Interviewer: What chemical problem does this site pose?

Designer: The target, a carrier domain-containing protein from Bacteroidota, presents a largely helical surface where arginines and a lysine surround tyrosine and aliphatic side chains. A nanobody must accommodate both positive charge and nonpolar patches. Nothing here is measured: structures and binding outcomes alike are computed.

Interviewer: The target sequence is: MQHRKRIAIYRALRKLGVPRDEITLASKFNKDLHFDEKDWICLLFLVESRLNISIDDAEIHPSDSIRDFVQLIEMGSQQKSFKS

The starting nanobody, numbered sequentially along its chain, is: EVQLLESGGGLVQPGGSLRLSCAASGRTSSIALMAWFRQAPGKERELVSEIENGGSTSYADSVKGRFTISRDNSKNTLYLQMNSLKPEDTAVYYCNAAELAQDDVIEYWGQGTLVTVSS

Co-folded model of the target and the binder:
Amino acid sequence: MQHRKRIAIYRALRKLGVPRDEITLASKFNKDLHFDEKDWICLLFLVESRLNISIDDAEIHPSDSIRDFVQLIEMGSQQKSFKS
Amino acid sequence: EVQLLESGGGLVQPGGSLRLSCAASGRTSSIALMAWFRQAPGKERELVSEIENGGSTSYADSVKGRFTISRDNSKNTLYLQMNSLKPEDTAVYYCNAAELAQDDVIEYWGQGTLVTVSS
């Protein structure tokens, strides 16, 4: 399960055009990847759709790293699925 | 394409140690994540450990403190050092690699190496 979630996140980042060299756990969405509001909307959509989960935008912080986002998905979103 | 070849499996007594190797060949420069999985008889394949590009590691609870994953980038080889082996560790161990492709992630699997822990 955790492996599948990491793969889904990395796939979403590649679909958004994040360079391979920038996909590291230390990379920060604002400072390193320069994510704007559209990038976040697309990332959340891709991850939510692939994993069939719901992510609360309020849990996303501008200074988050890829590690922070991975941890959010792997550890904090376990029971928020809405069947159907 | 990426090819993965495991080695190092065998028969060992409880409390013993083994070191598994997985040699990666082909287009290995875009591999972002490598992992060991195992499948015991009658059970589903499970994640044992993984290592990301840059060195960050994680482990299943059942192997924490006993197993160590590592990667030698110069040889494109993944390792699993298994210490304090238990009969419950008996399984076929599979190497897995995730390649960051153009707009997707592609996973590759080895053919597996058998580890048997028995007196």

The first round mutates the nanobody's CDR3 with D104S/V105N. What happens?

Designer: Asp104 forms a salt bridge with target Arg11, while Val105 packs against target Ile7, Tyr10 and Arg11. Predicted binding is sharply reduced, with no reliable pose. Losing a charge pair and a hydrophobic contact together probably explains it.

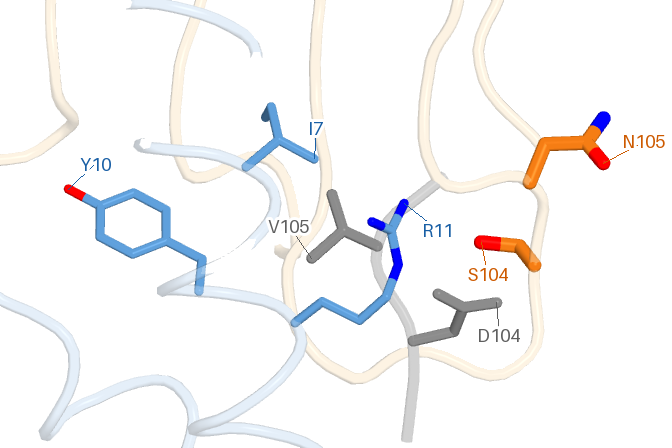
D104S/V105N overlaid on the earlier pose near target Ile7, Tyr10 and Arg11, with old side chains gray, new ones orange and target residues blue. Dashes in these pictures mark polar contacts in a single prediction; the text counts only contacts that most of the models share.

Interviewer: What about S58Q/D104E?

Designer: Ser58 in CDR2 has no lasting contact, and Asp104 pairs with target Arg11. This ranks worse, and its placement is uncertain. Glutamate keeps the charge, so length may matter, though Gln58 could also be responsible.

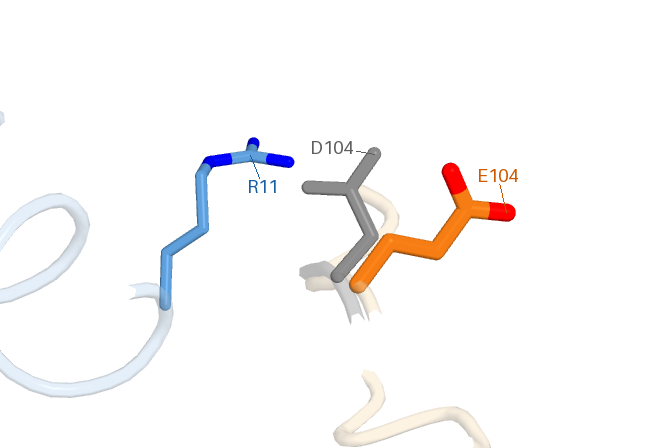
D104E beside target Arg11.

Interviewer: And L100G/D104W?

Designer: Besides Asp104, this replaces CDR3's Leu100, which lies against target Tyr10, Arg14, Arg20 and Ile23. It ranks far worse, without a dependable pose. Glycine presumably empties that patch, while tryptophan cannot form the salt bridge.

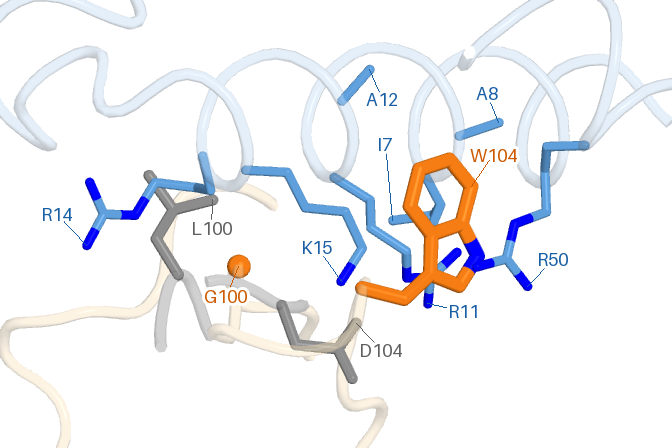
L100G/D104W on the earlier pose, near target Arg11, Arg14 and Lys15.

Interviewer: How does L33D/E107R fare?

Designer: Leu33 in CDR1 packs against target His3, and Glu107 in CDR3 hydrogen-bonds to it. Predicted binding is greatly reduced, and no convincing complex emerges. Burying aspartate could be costly, as could bringing arginine to a positive surface.

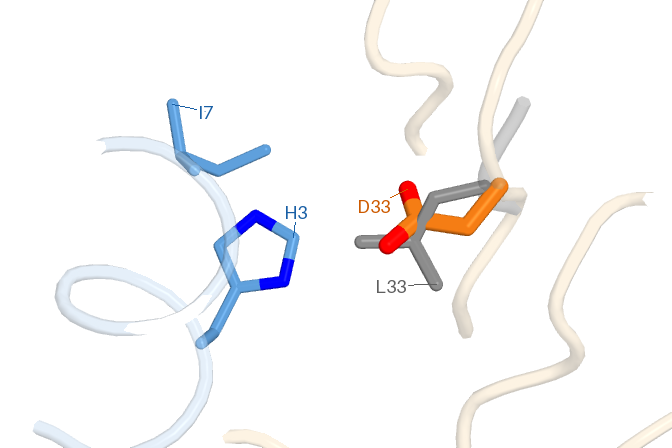
L33D on the earlier pose, beside target His3 and Ile7.

Interviewer: What does L33Y/E52D do?

Designer: Leu33 touches target His3; CDR2's Glu52 pairs with target Arg6, hydrogen-bonds to Tyr10 and packs against Tyr10 and Leu25. The variant ranks worse. The nanobody shifts, Tyr33 meeting target Arg6 and Tyr10 while Asp52 turns to Thr24 and the Leu25 backbone. The lost salt bridge may outweigh these gains.

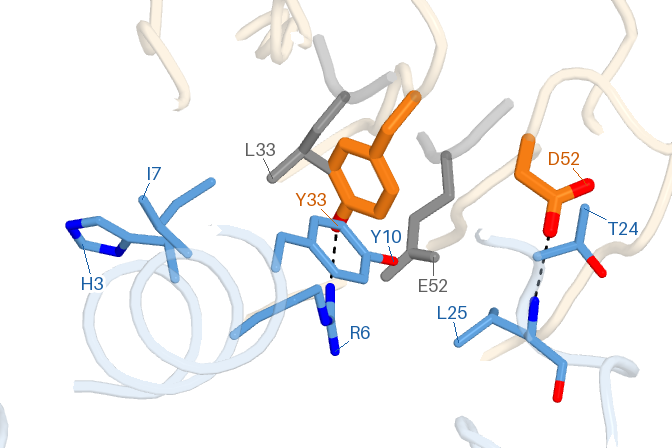
L33Y/E52D with target Arg6, Tyr10, Thr24 and Leu25.

Interviewer: And E50N/E52V?

Designer: Both CDR2 glutamates pair with target Arg6, and Glu50 also hydrogen-bonds to target His3. This ranks far worse, with no trustworthy pose, plausibly because Arg6 loses both acidic partners.

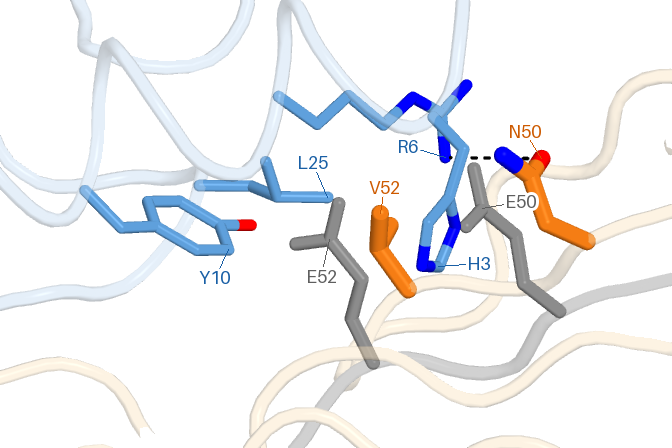
E50N/E52V near target His3, Arg6, Tyr10 and Leu25.

Interviewer: What comes of A35L/D103S?

Designer: Ala35 in CDR1 grazes target His3; Asp103 in CDR3 rests on target Lys15, with a backbone hydrogen bond. Predicted binding is strongly reduced, leaving the pose unresolved. Leucine may crowd position 35, but the two effects cannot be separated.

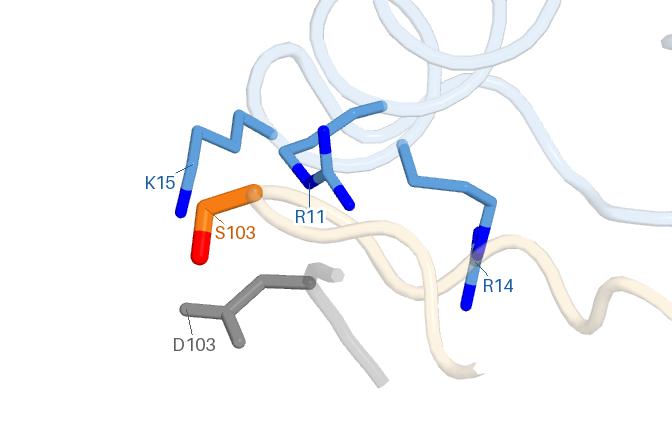
D103S on the earlier pose, near target Arg11, Arg14 and Lys15.

Interviewer: What about A101G/V105P in CDR3?

Designer: The backbones of Ala101 and Val105 hydrogen-bond to target Arg14 and Arg11, respectively. The pair ranks worse and has no reliable placement. Glycine adds flexibility and proline restricts the backbone, so either could distort the loop.

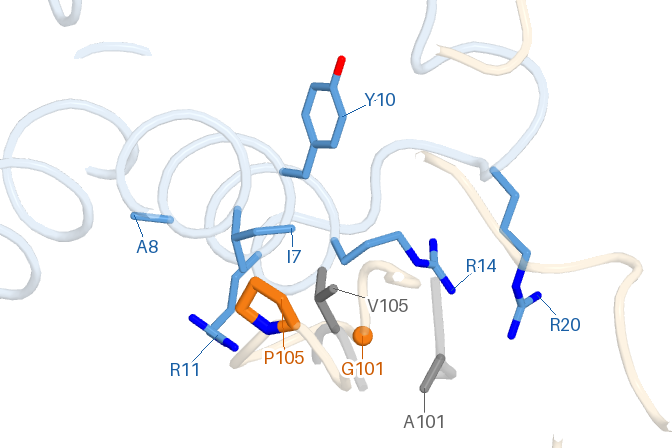
A101G/V105P on the earlier pose, near target Tyr10, Arg11 and Arg14.

Interviewer: And A35S/L100I?

Designer: Ala35 scarcely reaches target His3, while Leu100 covers the patch around target Ile23. Predicted binding is reduced, with an uncertain pose. Isoleucine's branching may fit poorly, or serine may be too polar.

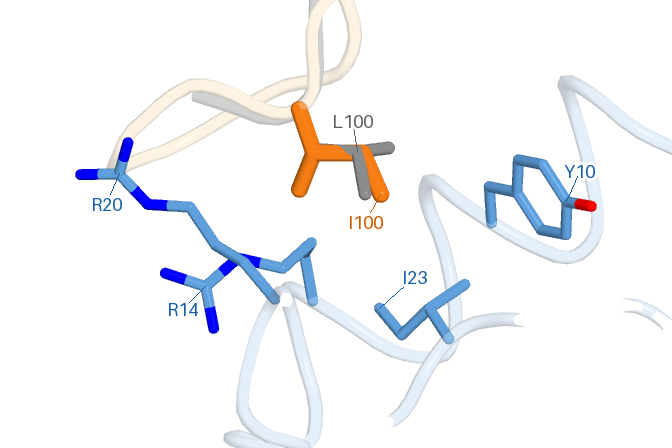
L100I among target Tyr10, Arg14, Arg20 and Ile23.

Interviewer: How about S30W/S58E?

Designer: Ser30 in CDR1 only brushes target Arg20, and Ser58 has no regular partner. This ranks better and becomes the baseline. Trp30 packs against target Arg20 and Asp21, and Glu58 forms a salt bridge with target Arg6. Either could help, since aromatic rings and acids both suit arginine.

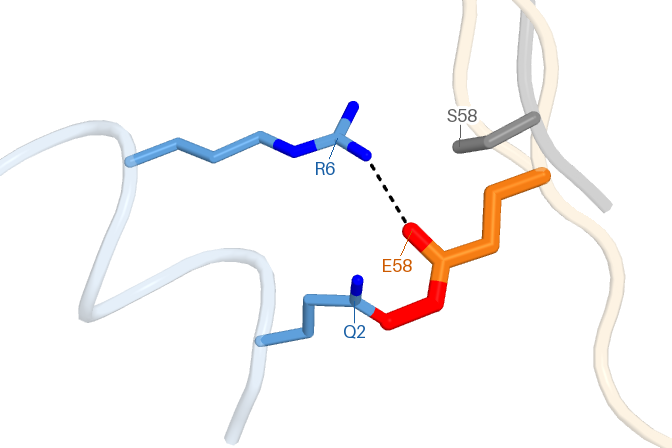
S58E with target Gln2 and Arg6.

Interviewer: What does E58Y/A98L do to that baseline?

Designer: Glu58 pairs with target Arg6; Ala98 in CDR3 just reaches target Ile7. Predicted binding is reduced. Tyr58 finds no stable partner, and Leu98 packs against target His3, Ile7 and Tyr10. The pose shifts and other contacts go, suggesting that the added bulk displaces its neighbors.

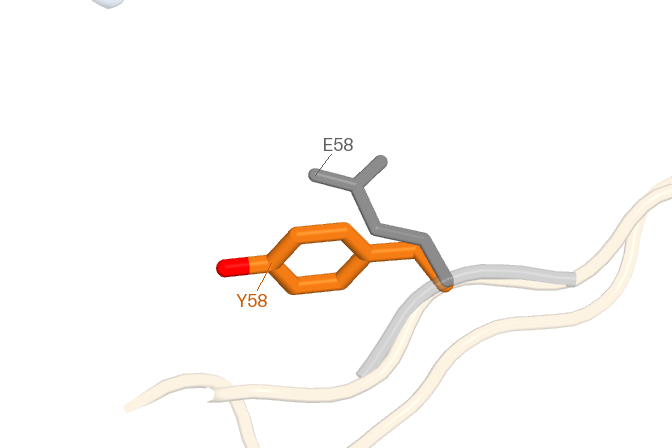
E58Y with the old binder overlaid on the new pose, and no target residue near enough to draw.

Interviewer: And L33F/E58Y?

Designer: Leu33 now touches target His3 and Ile7, and Glu58 still pairs with target Arg6. Predicted binding is essentially unchanged, so the baseline stays. Phe33 spreads over target His3, Arg6, Ile7 and Tyr10, perhaps offsetting the lost salt bridge, while Tyr58 skims Met1 and Gln2.

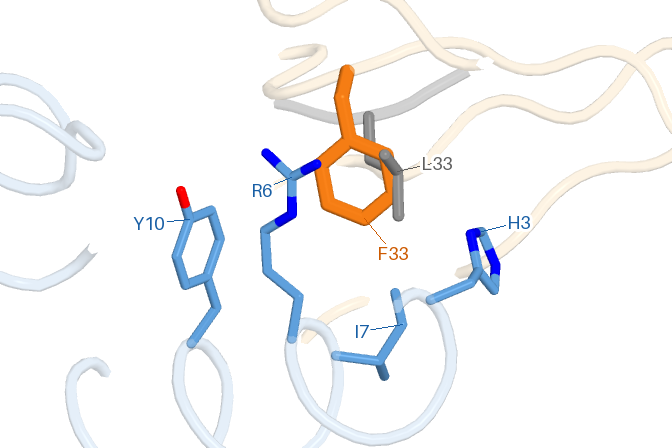
L33F against target His3, Arg6, Ile7 and Tyr10.

Interviewer: What happens with W30N/D103W?

Designer: Trp30 covers target Arg20 and Asp21, and Asp103's backbone binds target Lys15. The variant ranks far worse, with no credible pose. It may suffer from losing one ring's packing, crowding CDR3 with another, or both.

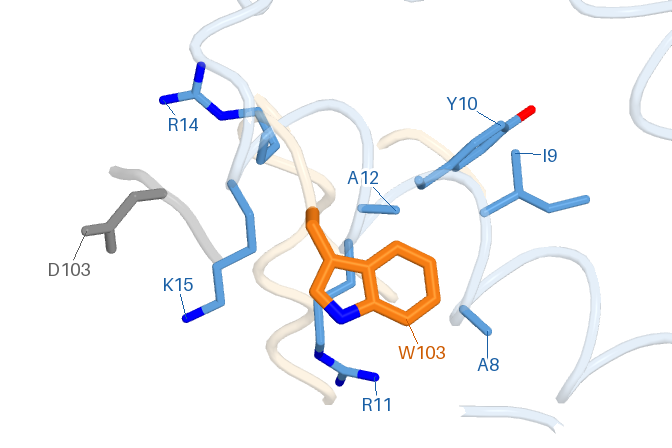
D103W on the earlier pose, near target Arg11, Arg14 and Lys15.

Interviewer: And E50Y/D103G?

Designer: Glu50 engages target His3 and Arg6, while Asp103 contacts target Lys15. Predicted binding is heavily reduced, and the placement is unclear. Tyrosine might be too large here, or glycine might loosen CDR3.

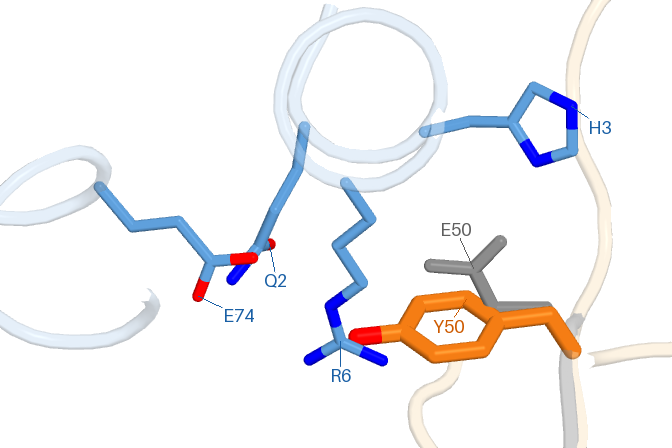
E50Y on the earlier pose, near target His3, Arg6 and Glu74.

Interviewer: What about E50L/A101L?

Designer: Glu50 has those same partners, and Ala101's backbone binds target Arg14. Predicted binding is improved, and both mutations join the baseline. Leu50 hardly touches target Arg6, Leu101 keeps the backbone bond, and nanobody Asn96 now hydrogen-bonds to target His3. The contacts offer no clear explanation, though with Glu52 and Glu58 serving Arg6, a third acid may be unnecessary.

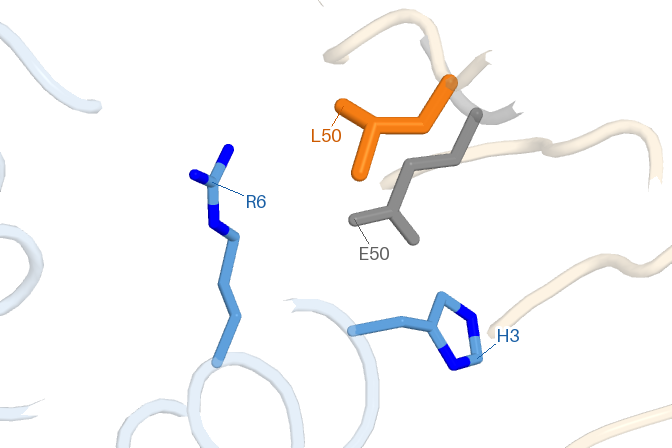
E50L near target His3 and Arg6.

Interviewer: How does E58D/L100W compare?

Designer: Glu58 pairs with target Arg6, close to the like-charged target Glu74. Leu100 packs against target Arg14, Arg20 and Ile23, its backbone binding Arg20. This ranks far worse. Asp58 keeps the salt bridge and Trp100 adds target Tyr10, but the backbone bond and several CDR1 contacts disappear. The larger ring may wedge the loops away.

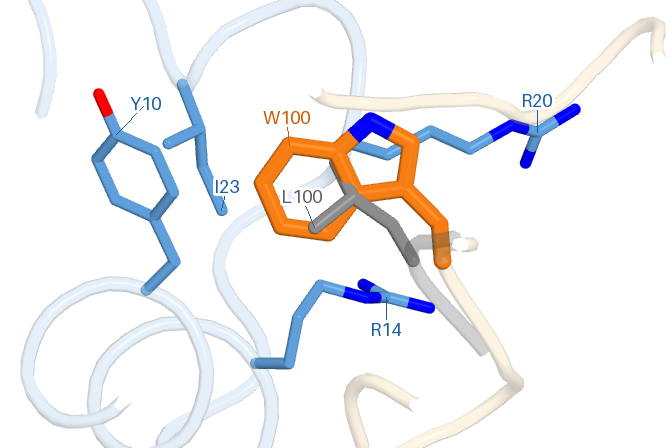
L100W among target Tyr10, Arg14, Arg20 and Ile23.

Interviewer: And A35V/S56P?

Designer: Ala35 lightly touches target His3, as CDR2's Ser56 does target Leu25 and Arg67. The pair ranks worse. Both replacements remain marginal contacts, and although nanobody Glu107 regains target His3, Ala32 and Leu33 lose packing on target Tyr10. An indirect change in loop shape seems plausible.

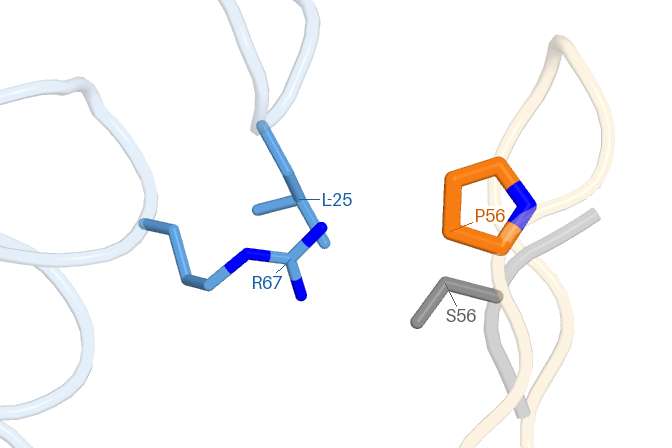
S56P near target Leu25 and Arg67.

Interviewer: What does Q102G/D103S do?

Designer: The backbones of CDR3's Gln102 and Asp103 bind target Arg14 and Lys15, respectively. It ranks better, giving a new baseline. Gly102 keeps its bond and Ser103 packs against Lys15, though Leu101 loses its bond to Arg14. Smaller residues may relax the turn; the contacts alone do not explain the gain. Ser103's presence here also casts suspicion on A35L in the earlier pairing, although the background differs.

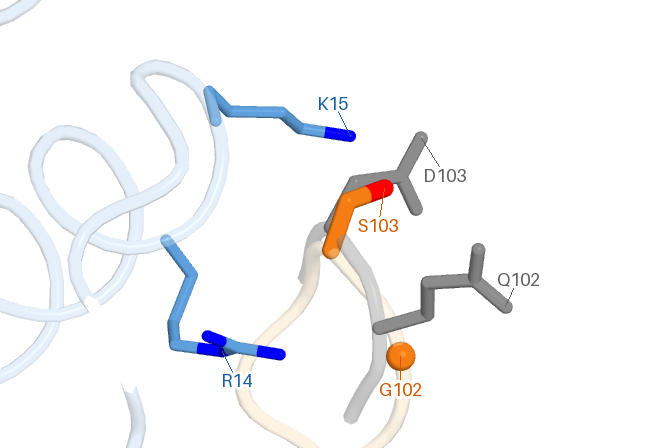
Q102G/D103S with target Arg14 and Lys15.

Interviewer: And L33D/G102Q?

Designer: Leu33 now packs against target Arg6, Ile7 and Tyr10, and Gly102's backbone binds target Arg14. Predicted binding is sharply reduced, with no dependable pose. Gln102 appears in earlier baselines, whereas both variants carrying Asp33 fare badly, so a charge in this packed spot is the likelier cause.

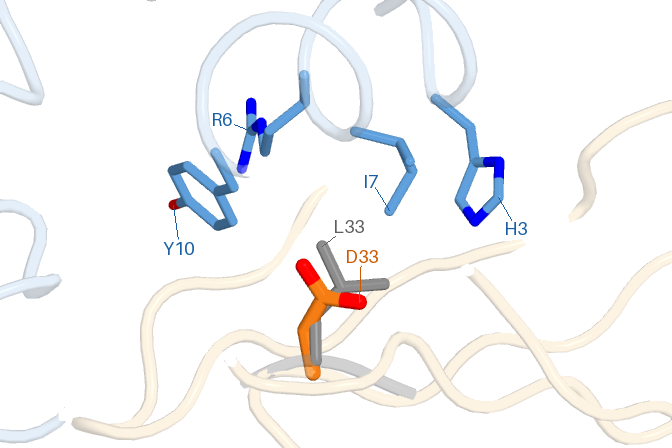
L33D on the earlier pose, near target His3, Arg6, Ile7 and Tyr10.

Interviewer: Which design is best overall?

Designer: The one carrying S30W/E50L/S58E/A101L/Q102G/D103S. It ranks far better than the start, with moderate confidence in its predicted interface.

Its sequence is: EVQLLESGGGLVQPGGSLRLSCAASGRTSWIALMAWFRQAPGKERELVSLIENGGSTEYADSVKGRFTISRDNSKNTLYLQMNSLKPEDTAVYYCNAAELLGSDVIEYWGQGTLVTVSS

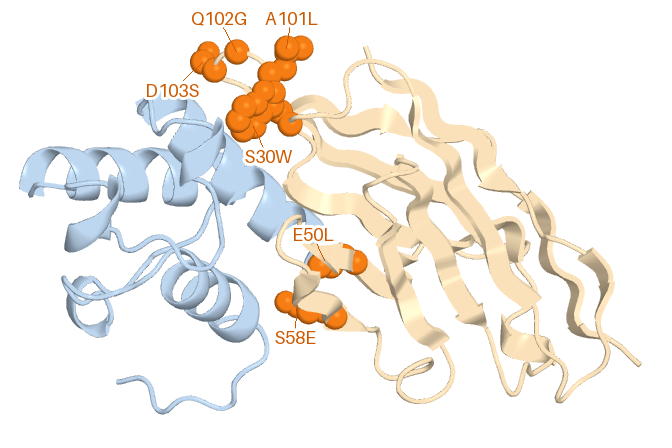
The final complex, with the target pale blue, the nanobody pale orange and side chains that differ from the start as orange spheres.

Interviewer: So what does this target want from a binder?

Designer: The predictions favor well-placed acids around fitted hydrophobic contacts, though paired mutations leave individual credit uncertain. Nanobody Glu52 and Glu58 pair with target Arg6, and Asp104 with target Arg11. Leucine or perhaps phenylalanine at 33, together with Val105, covers target Ile7 and Tyr10. Leu100 and Trp30 pack around target Arg20, and Leu50 and the framework meet the target's first few residues. Small residues at 102 and 103 suit the turn beside target Arg14 and Lys15.

The predictions disfavor aspartate at 33, replacing Ala35, Glu52, Leu100, Asp104 or Val105 with the residues tried, and large rings at 50 or 103. Even on this positive surface, an acid appears useful only where it fits.